Interviewer: What is the target, and what is the starting binder?

Designer: The target is an ACT domain-containing protein from Gudongella, possibly just one domain of it. The binder is a nanobody. All structures and binding outcomes here are computed predictions, not measurements.

Interviewer: These are the sequences, each numbered sequentially rather than by an antibody scheme.

Target: MTKTLHAMVKNGPESLMRITGLMKRRGCEVKSLRLELDEDSSMSTLVITLGANDDEMDNIIMQMRRFQDVFQLIEKYN

Starting nanobody: EVQLVESGGGVVQPGGSLRLSCVASRILDPYSFLAWYRQTPGNQRDWLATIDSSGNSNYADSVKGRFTVSRDNAKNTVYLQMNSLRPEDTALYYCRDAFNKYWGQGTLVTVSS

Computed backbone of the complex, before any changes:
Amino acid sequence: MTKTLHAMVKNGPESLMRITGLMKRRGCEVKSLRLELDEDSSMSTLVITLGANDDEMDNIIMQMRRFQDVFQLIEKYN
Amino acid sequence: EVQLVESGGGVVQPGGSLRLSCVASRILDPYSFLAWYRQTPGNQRDWLATIDSSGNSNYADSVKGRFTVSRDNAKNTVYLQMNSLRPEDTALYYCRDAFNKYWGQGTLVTVSS
Repeated sequence: MTKTLHAMVKNGPESLMRITGLMKRRGCEVKSLRLELDEDSSMSTLVITLGANDDEMDNIIMQMRRFQDVFQLIEKYN
Repeated sequence: EVQLVESGGGVVQPGGSLRLSCVASRILDPYSFLAWYRQTPGNQRDWLATIDSSGNSNYADSVKGRFTVSRDNAKNTVYLQMNSLRPEDTALYYCRDAFNKYWGQGTLVTVSS
């Protein structure tokens, strides 16, 4: 399945490294990724589109929500 | 484009409370976050709080426990309840969709005795 996630993250580049590391470890397909830093360098917005099977998608989202520097995470419904 | 209009600013004494409003000109994208920021003269805007379409919220450490963000989807409005106000909370307050670059005029909050 394909799902787009919208997130607000702290320390954008470091958060991106952790998130993409998770994707690599799980063999998740990253279809697109966009990170925009804000004027407050500690906060960024991330839009990421993933491909995975249904069970793996749920696990990935749950793990992303547990990252200390992921402040908000919204799933785009298909 | 969506326009967001801030209101509810004013002058309050230290320890006081104030509720700010952020009204959208049209229905917001359900996948967006609304965020509150504040700015003092000569400085960049500081992030304060976010709220998503489901009502989940997060706060900067400087305001956690004193400020509460809430959302009324029927009114297309987000609120910032500010309690235990301090002089350092004096600023121009802005509401924005976190994924857009558009800034409104802001609403001024002055905390002084």

Where is the site?

Designer: It covers target strand residues His6 to Met8, Arg34, Glu36, Thr45, Val47, Phe71, Gln72, Ile74 and Lys76, plus loop residues Asp38 to Asp40, Ser42 and Met43. Each trial edits the best design so far, called the reference. That is initially the starting nanobody, which has no reliable pose on the target.

Interviewer: What's the binding verdict on S57V, in CDR2?

Designer: Unfavorable: weaker predicted binding. Neither the serine nor the valine version docks convincingly, so there are no contacts to explain the difference. The reference stays.

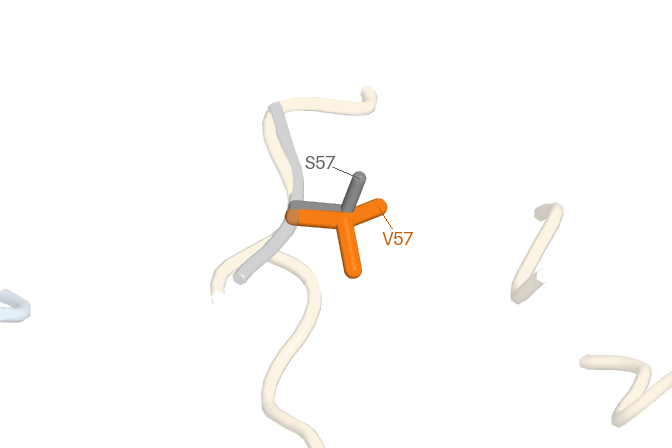
S57V, with the old binder overlaid on the new pose, the old side chain gray and the new orange; target residues, blue in close-ups, are too distant to be drawn here. Only one of the repeated predictions is pictured each time, with dashes for its possible hydrogen bonds; the discussion ignores those that don't recur across predictions.

Interviewer: Briefly: P30E in CDR1 with K101Q in CDR3, and binding?

Designer: The pair improves predicted binding and becomes the reference. A credible pose now appears, with the binder's Gln101 grazing target Glu36 and Glu30 making no lasting contact. The effect may be indirect, perhaps through loop shape, and neither edit can take the credit alone.

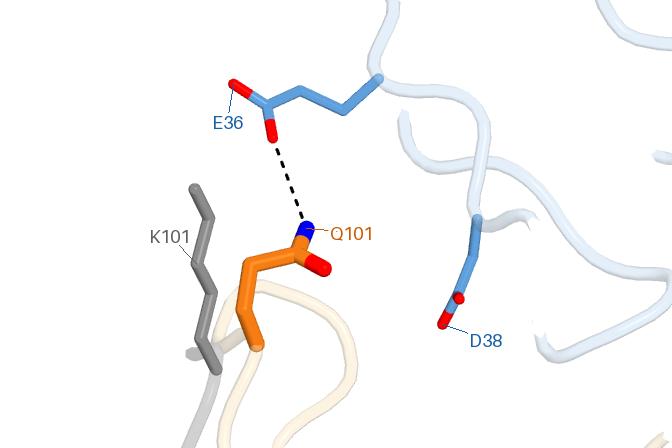
K101Q with target Glu36 and Asp38.

Interviewer: Does the variant with E30P and N56S bind more tightly than the reference?

Designer: No, predicted binding is weaker. The reference has a backbone hydrogen bond between its CDR2 Asn56 and target Gln72, while the variant has no dependable pose. Restoring proline may undo part of the previous gain, or serine may suit CDR2 less well. Both edits are dropped.

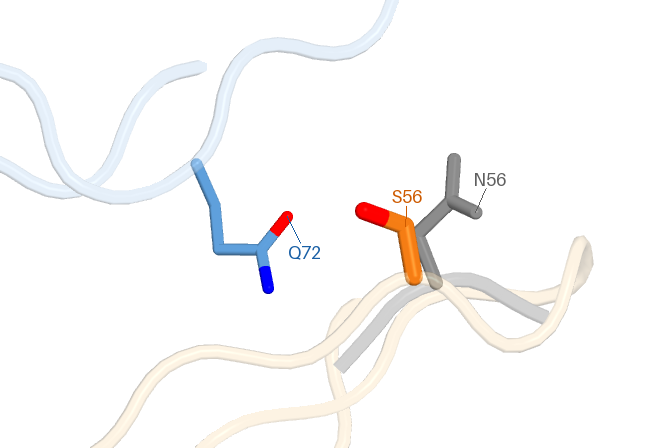
N56S with target Gln72.

Interviewer: What would you anticipate from R96H, in CDR3?

Designer: A large decline in predicted binding. The binder's Arg96 forms a salt bridge with target Asp38, and with histidine the pose becomes uncertain. Histidine is shorter and mostly neutral, so it probably cannot supply the reach and charge this acidic loop calls for.

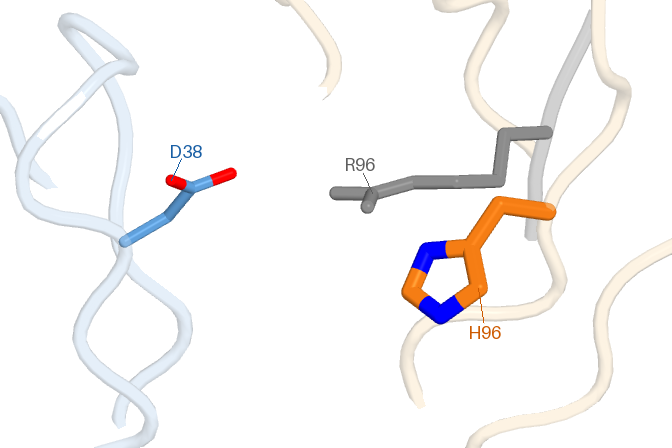
R96H with target Asp38.

Interviewer: Good or bad for binding: S32A with S53A?

Designer: Very bad in the prediction, with no settled pose. In CDR1, the binder's Ser32 hydrogen-bonds to target His6 and Lys76 and rests against His6 and Ile74. Ser53, in CDR2, only brushes Ile74. Both lose a hydroxyl, and I suspect the better-connected Ser32 matters more, though this trial cannot separate them.

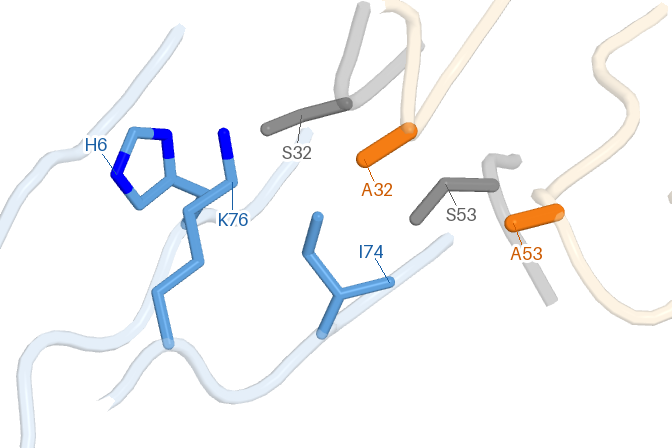
S32A and S53A with target His6, Ile74 and Lys76.

Interviewer: Is T50N with D52L, both in CDR2, worth synthesizing for tighter binding?

Designer: No, it is predicted to bind far worse, and its placement is unreliable. The binder's Thr50 lies against target Gln72, with a backbone hydrogen bond, and Asp52 lies against Ile74. Leucine might seem a natural partner for isoleucine, but these changes in shape and polarity may disturb how CDR2 meets the strand.

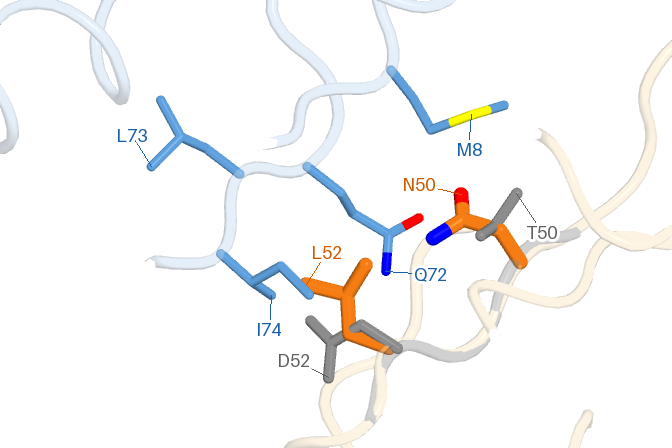
T50N and D52L, overlaid on the reference pose, with target Met8, Gln72, Leu73 and Ile74.

Interviewer: What's the verdict on F33W, in CDR1?

Designer: Strongly unfavorable: much weaker predicted binding. The binder's Phe33 nestles against target His6, Ala7, Met8, Gln72 and Ile74, spanning neighboring strands. Tryptophan leaves no trustworthy pose. It is still aromatic, so its larger ring system probably just doesn't fit.

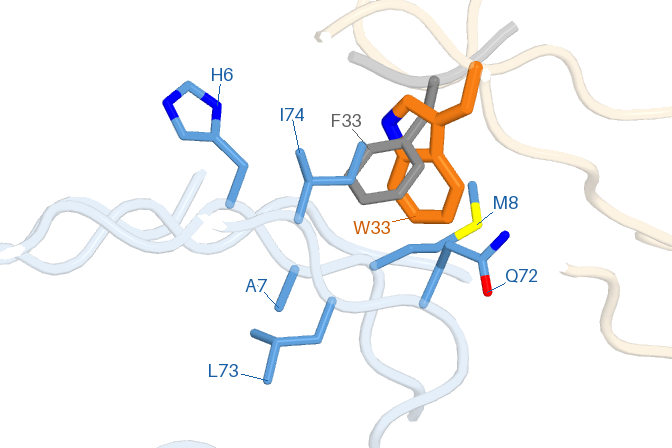
F33W with target His6, Ala7, Met8, Gln72, Leu73 and Ile74.

Interviewer: Briefly: S57W and binding?

Designer: No real predicted effect. Serine and tryptophan alike only skim target Gln72, although the binder's Trp103 picks up a contact with target Asp40. Position 57 seems peripheral enough to accept bulk without benefiting from it. The reference stays.

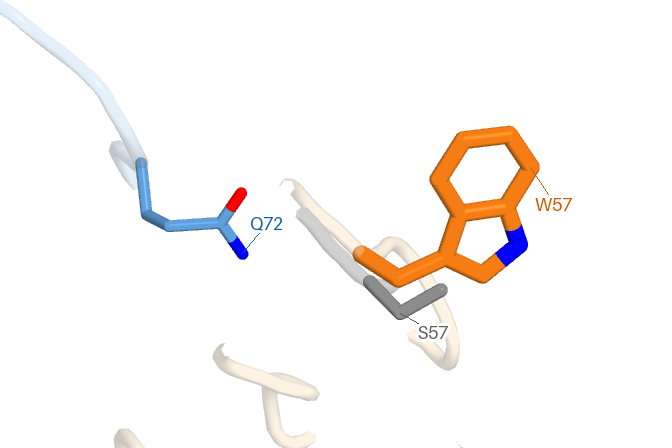
S57W with target Gln72.

Interviewer: Does F33L with I51L bind more tightly than the reference?

Designer: No, predicted binding is far weaker, and the docking becomes doubtful. Leucine keeps binder position 33 hydrophobic but lacks the flat ring that covers the patch around target Met8. Ile51, in CDR2, has only a glancing contact with target Gln72. Together with F33W, this suggests a specific fit for phenylalanine, though I51L may contribute.

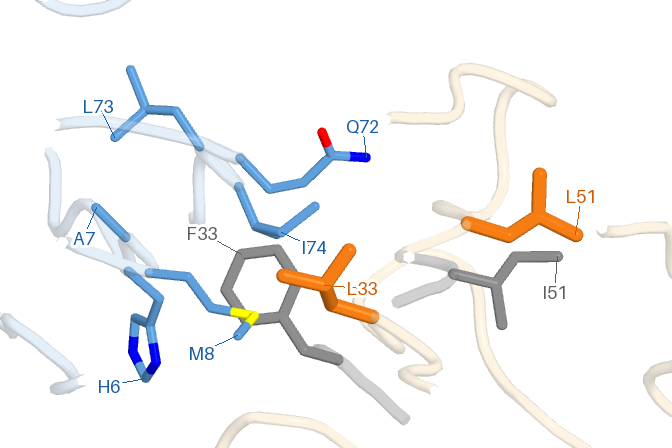
F33L and I51L with target His6, Ala7, Met8, Gln72, Leu73 and Ile74.

Interviewer: What would you anticipate from R96Y with F99H, both in CDR3?

Designer: A steep predicted decline, with no convincing pose. Tyrosine cannot reproduce the binder's Arg96 salt bridge to target Asp38. Histidine also puts a polar ring where Phe99 meets target His6, Thr45 and Val47. Given R96H, losing arginine could be enough, so the cost of His99 is unclear.

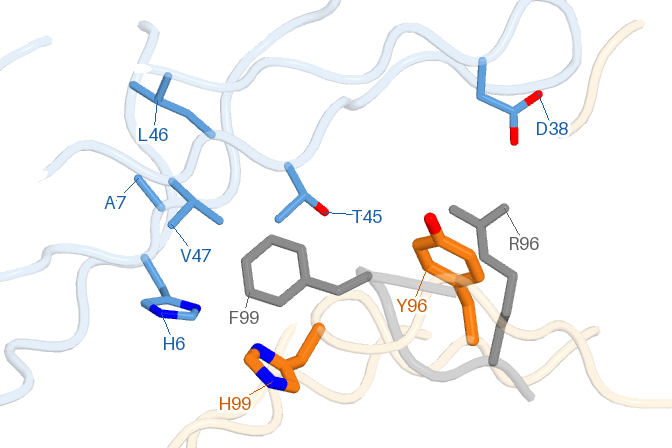
R96Y and F99H with target His6, Ala7, Asp38, Thr45, Leu46 and Val47.

Interviewer: Good or bad for binding: T50P?

Designer: Very bad, by the prediction. The binder's Thr50 has that packing contact and backbone hydrogen bond with target Gln72, and with proline no clear pose remains. Proline lacks both a hydroxyl and an amide hydrogen, and it constrains the backbone, so it may distort the start of CDR2.

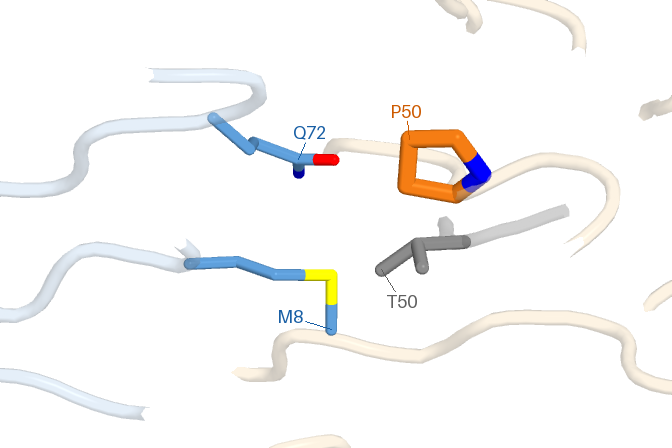
T50P with target Met8 and Gln72.

Interviewer: Is F99V worth synthesizing for tighter binding?

Designer: Yes, likely worth it: predicted binding is far stronger, and it becomes the reference. Valine keeps phenylalanine's contact with target His6, gives up Thr45 and Val47, and gains a backbone hydrogen bond with target Arg34.

The wider interface shifts too. The binder's Tyr37 now meets target Asp38, and its Arg45 contacts Glu39, with a backbone hydrogen bond. Meanwhile, binder Trp47 loses its contact with target Phe71, and Asn58 loses a hydrogen bond to Phe71's backbone and its packing against Gln72. The smaller side chain may let the nanobody settle toward the acidic loop.

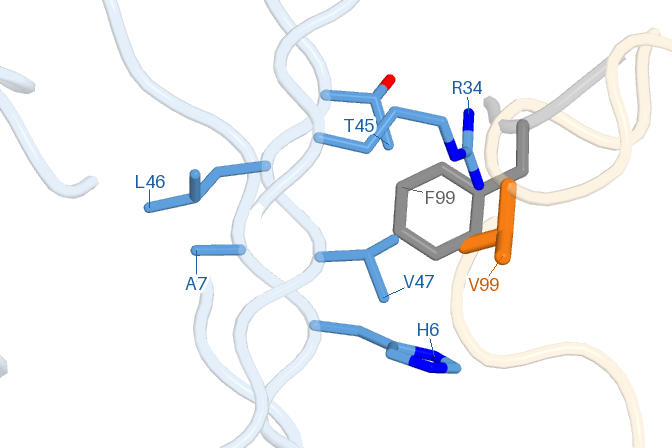
F99V with target His6, Ala7, Arg34, Thr45, Leu46 and Val47.

Interviewer: What's the verdict on L34I, in CDR1, with S57V?

Designer: Favorable: stronger predicted binding, so both edits enter the reference. Binder position 34 has no persistent target contact either way, and Val57 merely grazes target Gln72, as serine does. The contacts don't explain the gain. S57V alone fares worse in the starting design, so either L34I is responsible or valine's effect depends on context.

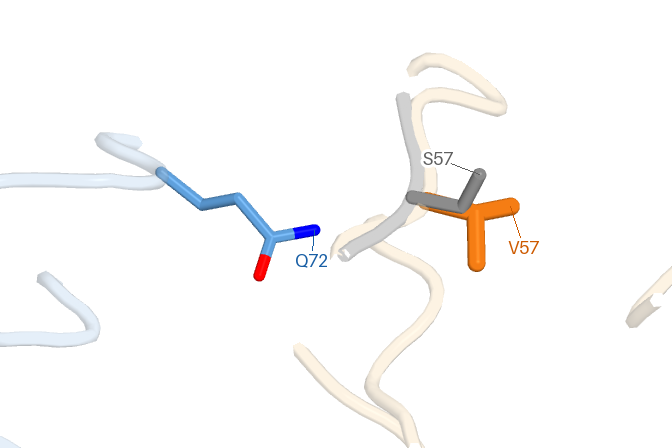
S57V with target Gln72.

Interviewer: Briefly: D52L with V99H, and binding?

Designer: They sharply impair predicted binding and leave the pose unresolved. In this reference, Asp52 hydrogen-bonds to target Gln72 and sits against Gln72 and Ile74. Leucine's side chain cannot form such a bond. Histidine also returns a ring to where Val99 meets target His6 and Arg34. Either change could be the cause.

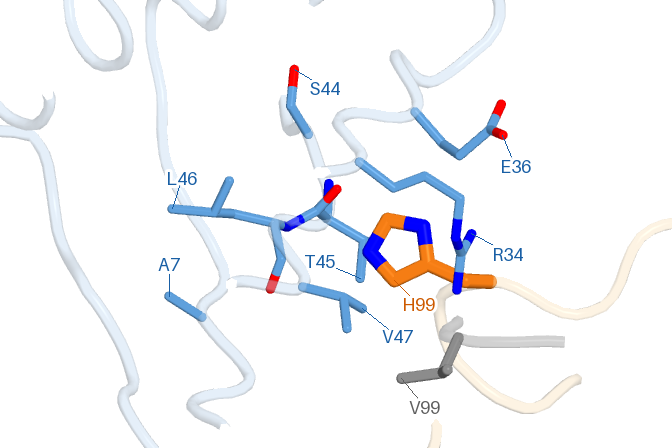
V99H, overlaid on the reference pose, with target Ala7, Arg34, Glu36, Ser44, Thr45, Leu46 and Val47.

Interviewer: Does S32G with S53T bind more tightly than the reference?

Designer: No, it is expected to bind much more weakly, with no firm pose. Glycine removes the side chain of the binder's Ser32, which hydrogen-bonds to target His6 and touches His6 and Ile74. Threonine adds a methyl where Ser53 only skims Ile74. Losing Ser32 is the likelier cause, but it isn't isolated here.

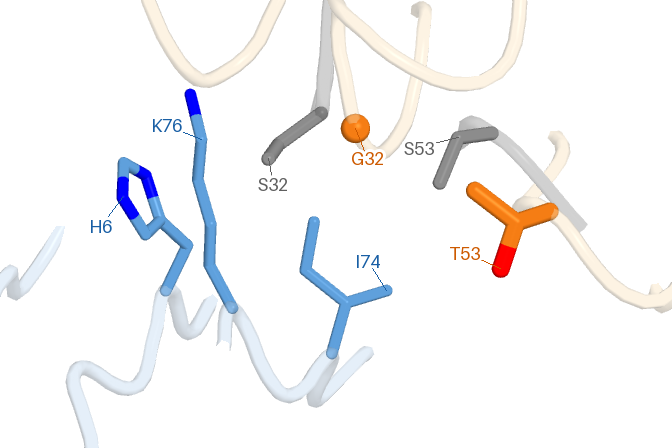
S32G and S53T with target His6, Ile74 and Lys76.

Interviewer: What would you anticipate from D52P with S53G?

Designer: A large predicted decline, again without a credible pose. The pair removes the binder's Asp52, which engages target Gln72 and Ile74, and Ser53, which lightly touches Ile74. A rigid proline beside a flexible glycine could also reshape CDR2.

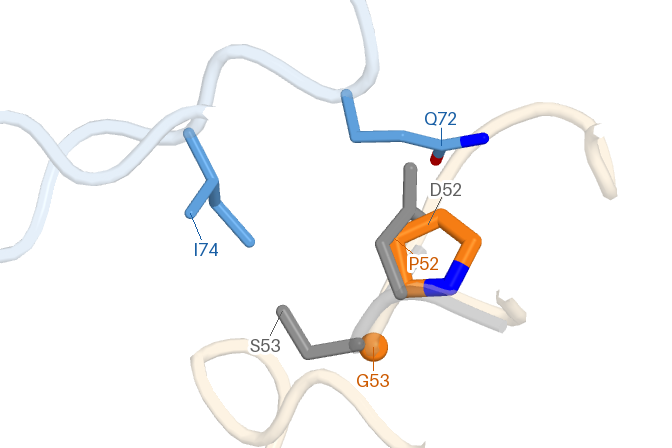
D52P and S53G with target Gln72 and Ile74.

Interviewer: Good or bad for binding: N58T in CDR2 with Q101Y?

Designer: Very bad in the prediction, despite new hydrogen bonds. The binder's Thr58 keeps asparagine's contact with target Phe71 and adds a bond to Gln72. Tyr101 keeps glutamine's contact with target Glu36 and bonds to it as well. Binder Gln44 trades packing against target Asp40 for a bond to Glu39's backbone. But the salt bridge from binder Arg96 to target Asp38 disappears, which may outweigh those gains.

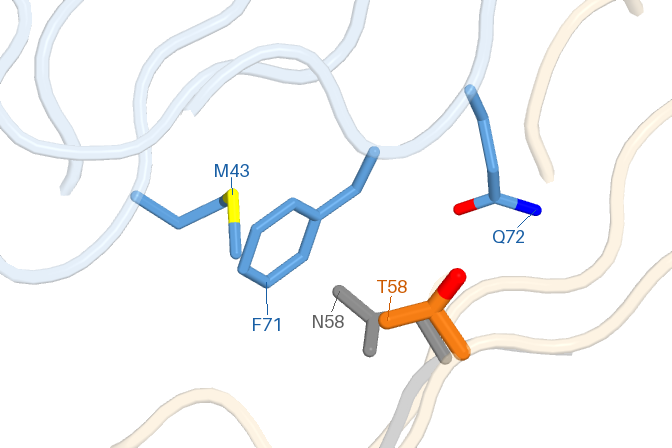
N58T with target Met43, Phe71 and Gln72.

Interviewer: Is S32T with S54F worth synthesizing for tighter binding?

Designer: No, it is predicted to bind far worse. The binder's Thr32 keeps serine's contacts with target His6 and Ile74 and adds a hydrogen bond to Lys76. In CDR2, Phe54 presses against Ile74, which serine only brushes. However, binder Trp47 loses its backbone hydrogen bond with target Asp40, and Asp52 loses its bond to Gln72. The added bulk may nudge the nanobody out of position.

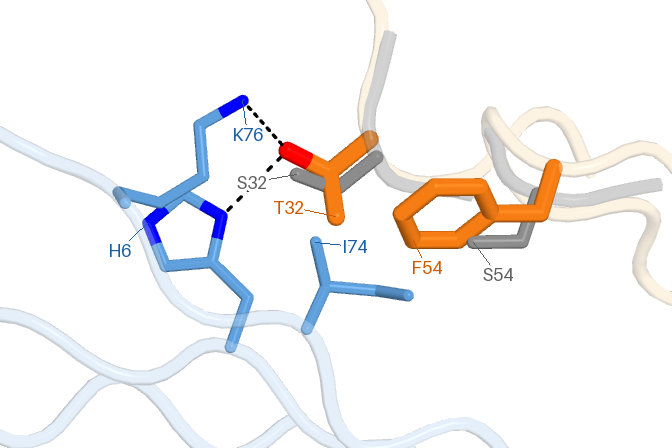
S32T and S54F with target His6, Ile74 and Lys76.

Interviewer: What's the verdict on S32T alone?

Designer: Strongly unfavorable: much weaker predicted binding. Serine's fit against target His6 and Ile74 gives way to an uncertain pose, so S54F isn't needed for the decline. Threonine retains the hydroxyl, which suggests its extra methyl is the problem. With the alanine and glycine variants, this points to a need for both small size and hydrogen bonding.

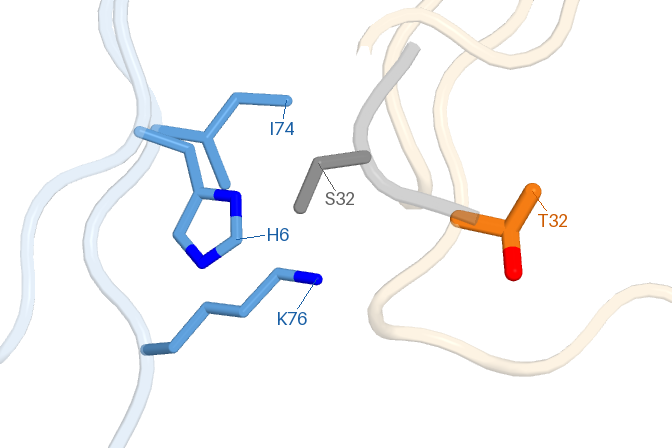
S32T with target His6, Ile74 and Lys76.

Interviewer: Which design is best overall?

Designer: The one carrying P30E, L34I, S57V, F99V and K101Q. Its predicted binding is far better than the start's, and its interface is modelled with confidence.

Final nanobody: EVQLVESGGGVVQPGGSLRLSCVASRILDEYSFIAWYRQTPGNQRDWLATIDSSGNVNYADSVKGRFTVSRDNAKNTVYLQMNSLRPEDTALYYCRDAVNQYWGQGTLVTVSS

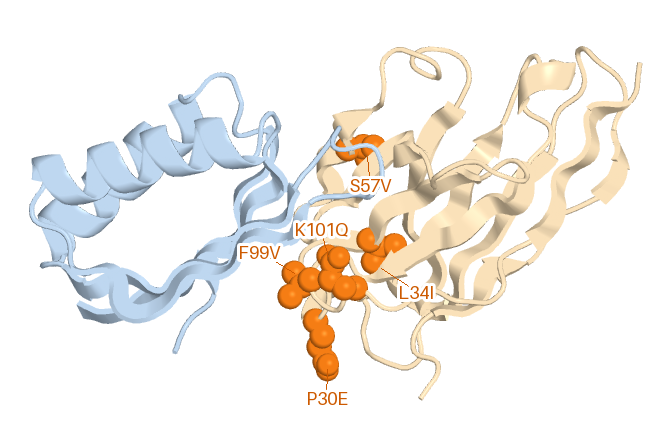
The final complex, with the target pale blue, the binder pale orange and side chains that differ from the start as orange spheres.

Interviewer: What does this target want from a binder?

Designer: On the strands, the predictions favor a close fit: a small hydroxyl-bearing Ser32 at target His6, the flat ring of Phe33 over the Met8 patch, and a compact Val99 near target His6 and Arg34. They also favor keeping the binder's polar Thr50, Asp52 and Asn56 along target Gln72, though the last two are only changed alongside other edits.

At the acidic loop, they favor a long, positive Arg96 paired with target Asp38. The binder's framework helps in the model, with Tyr37 hydrogen-bonding to Asp38, Arg45 forming a salt bridge with Glu39, and Gln44 and Trp47 meeting Asp40. Binder Asp46 sits near the like-charged Asp40, a possible weakness that no trial tests.

The predictions argue against extra bulk at binder positions 32 and 33, proline at 50, and giving up the Arg96 salt bridge. New local contacts don't appear to pay when established ones elsewhere are lost.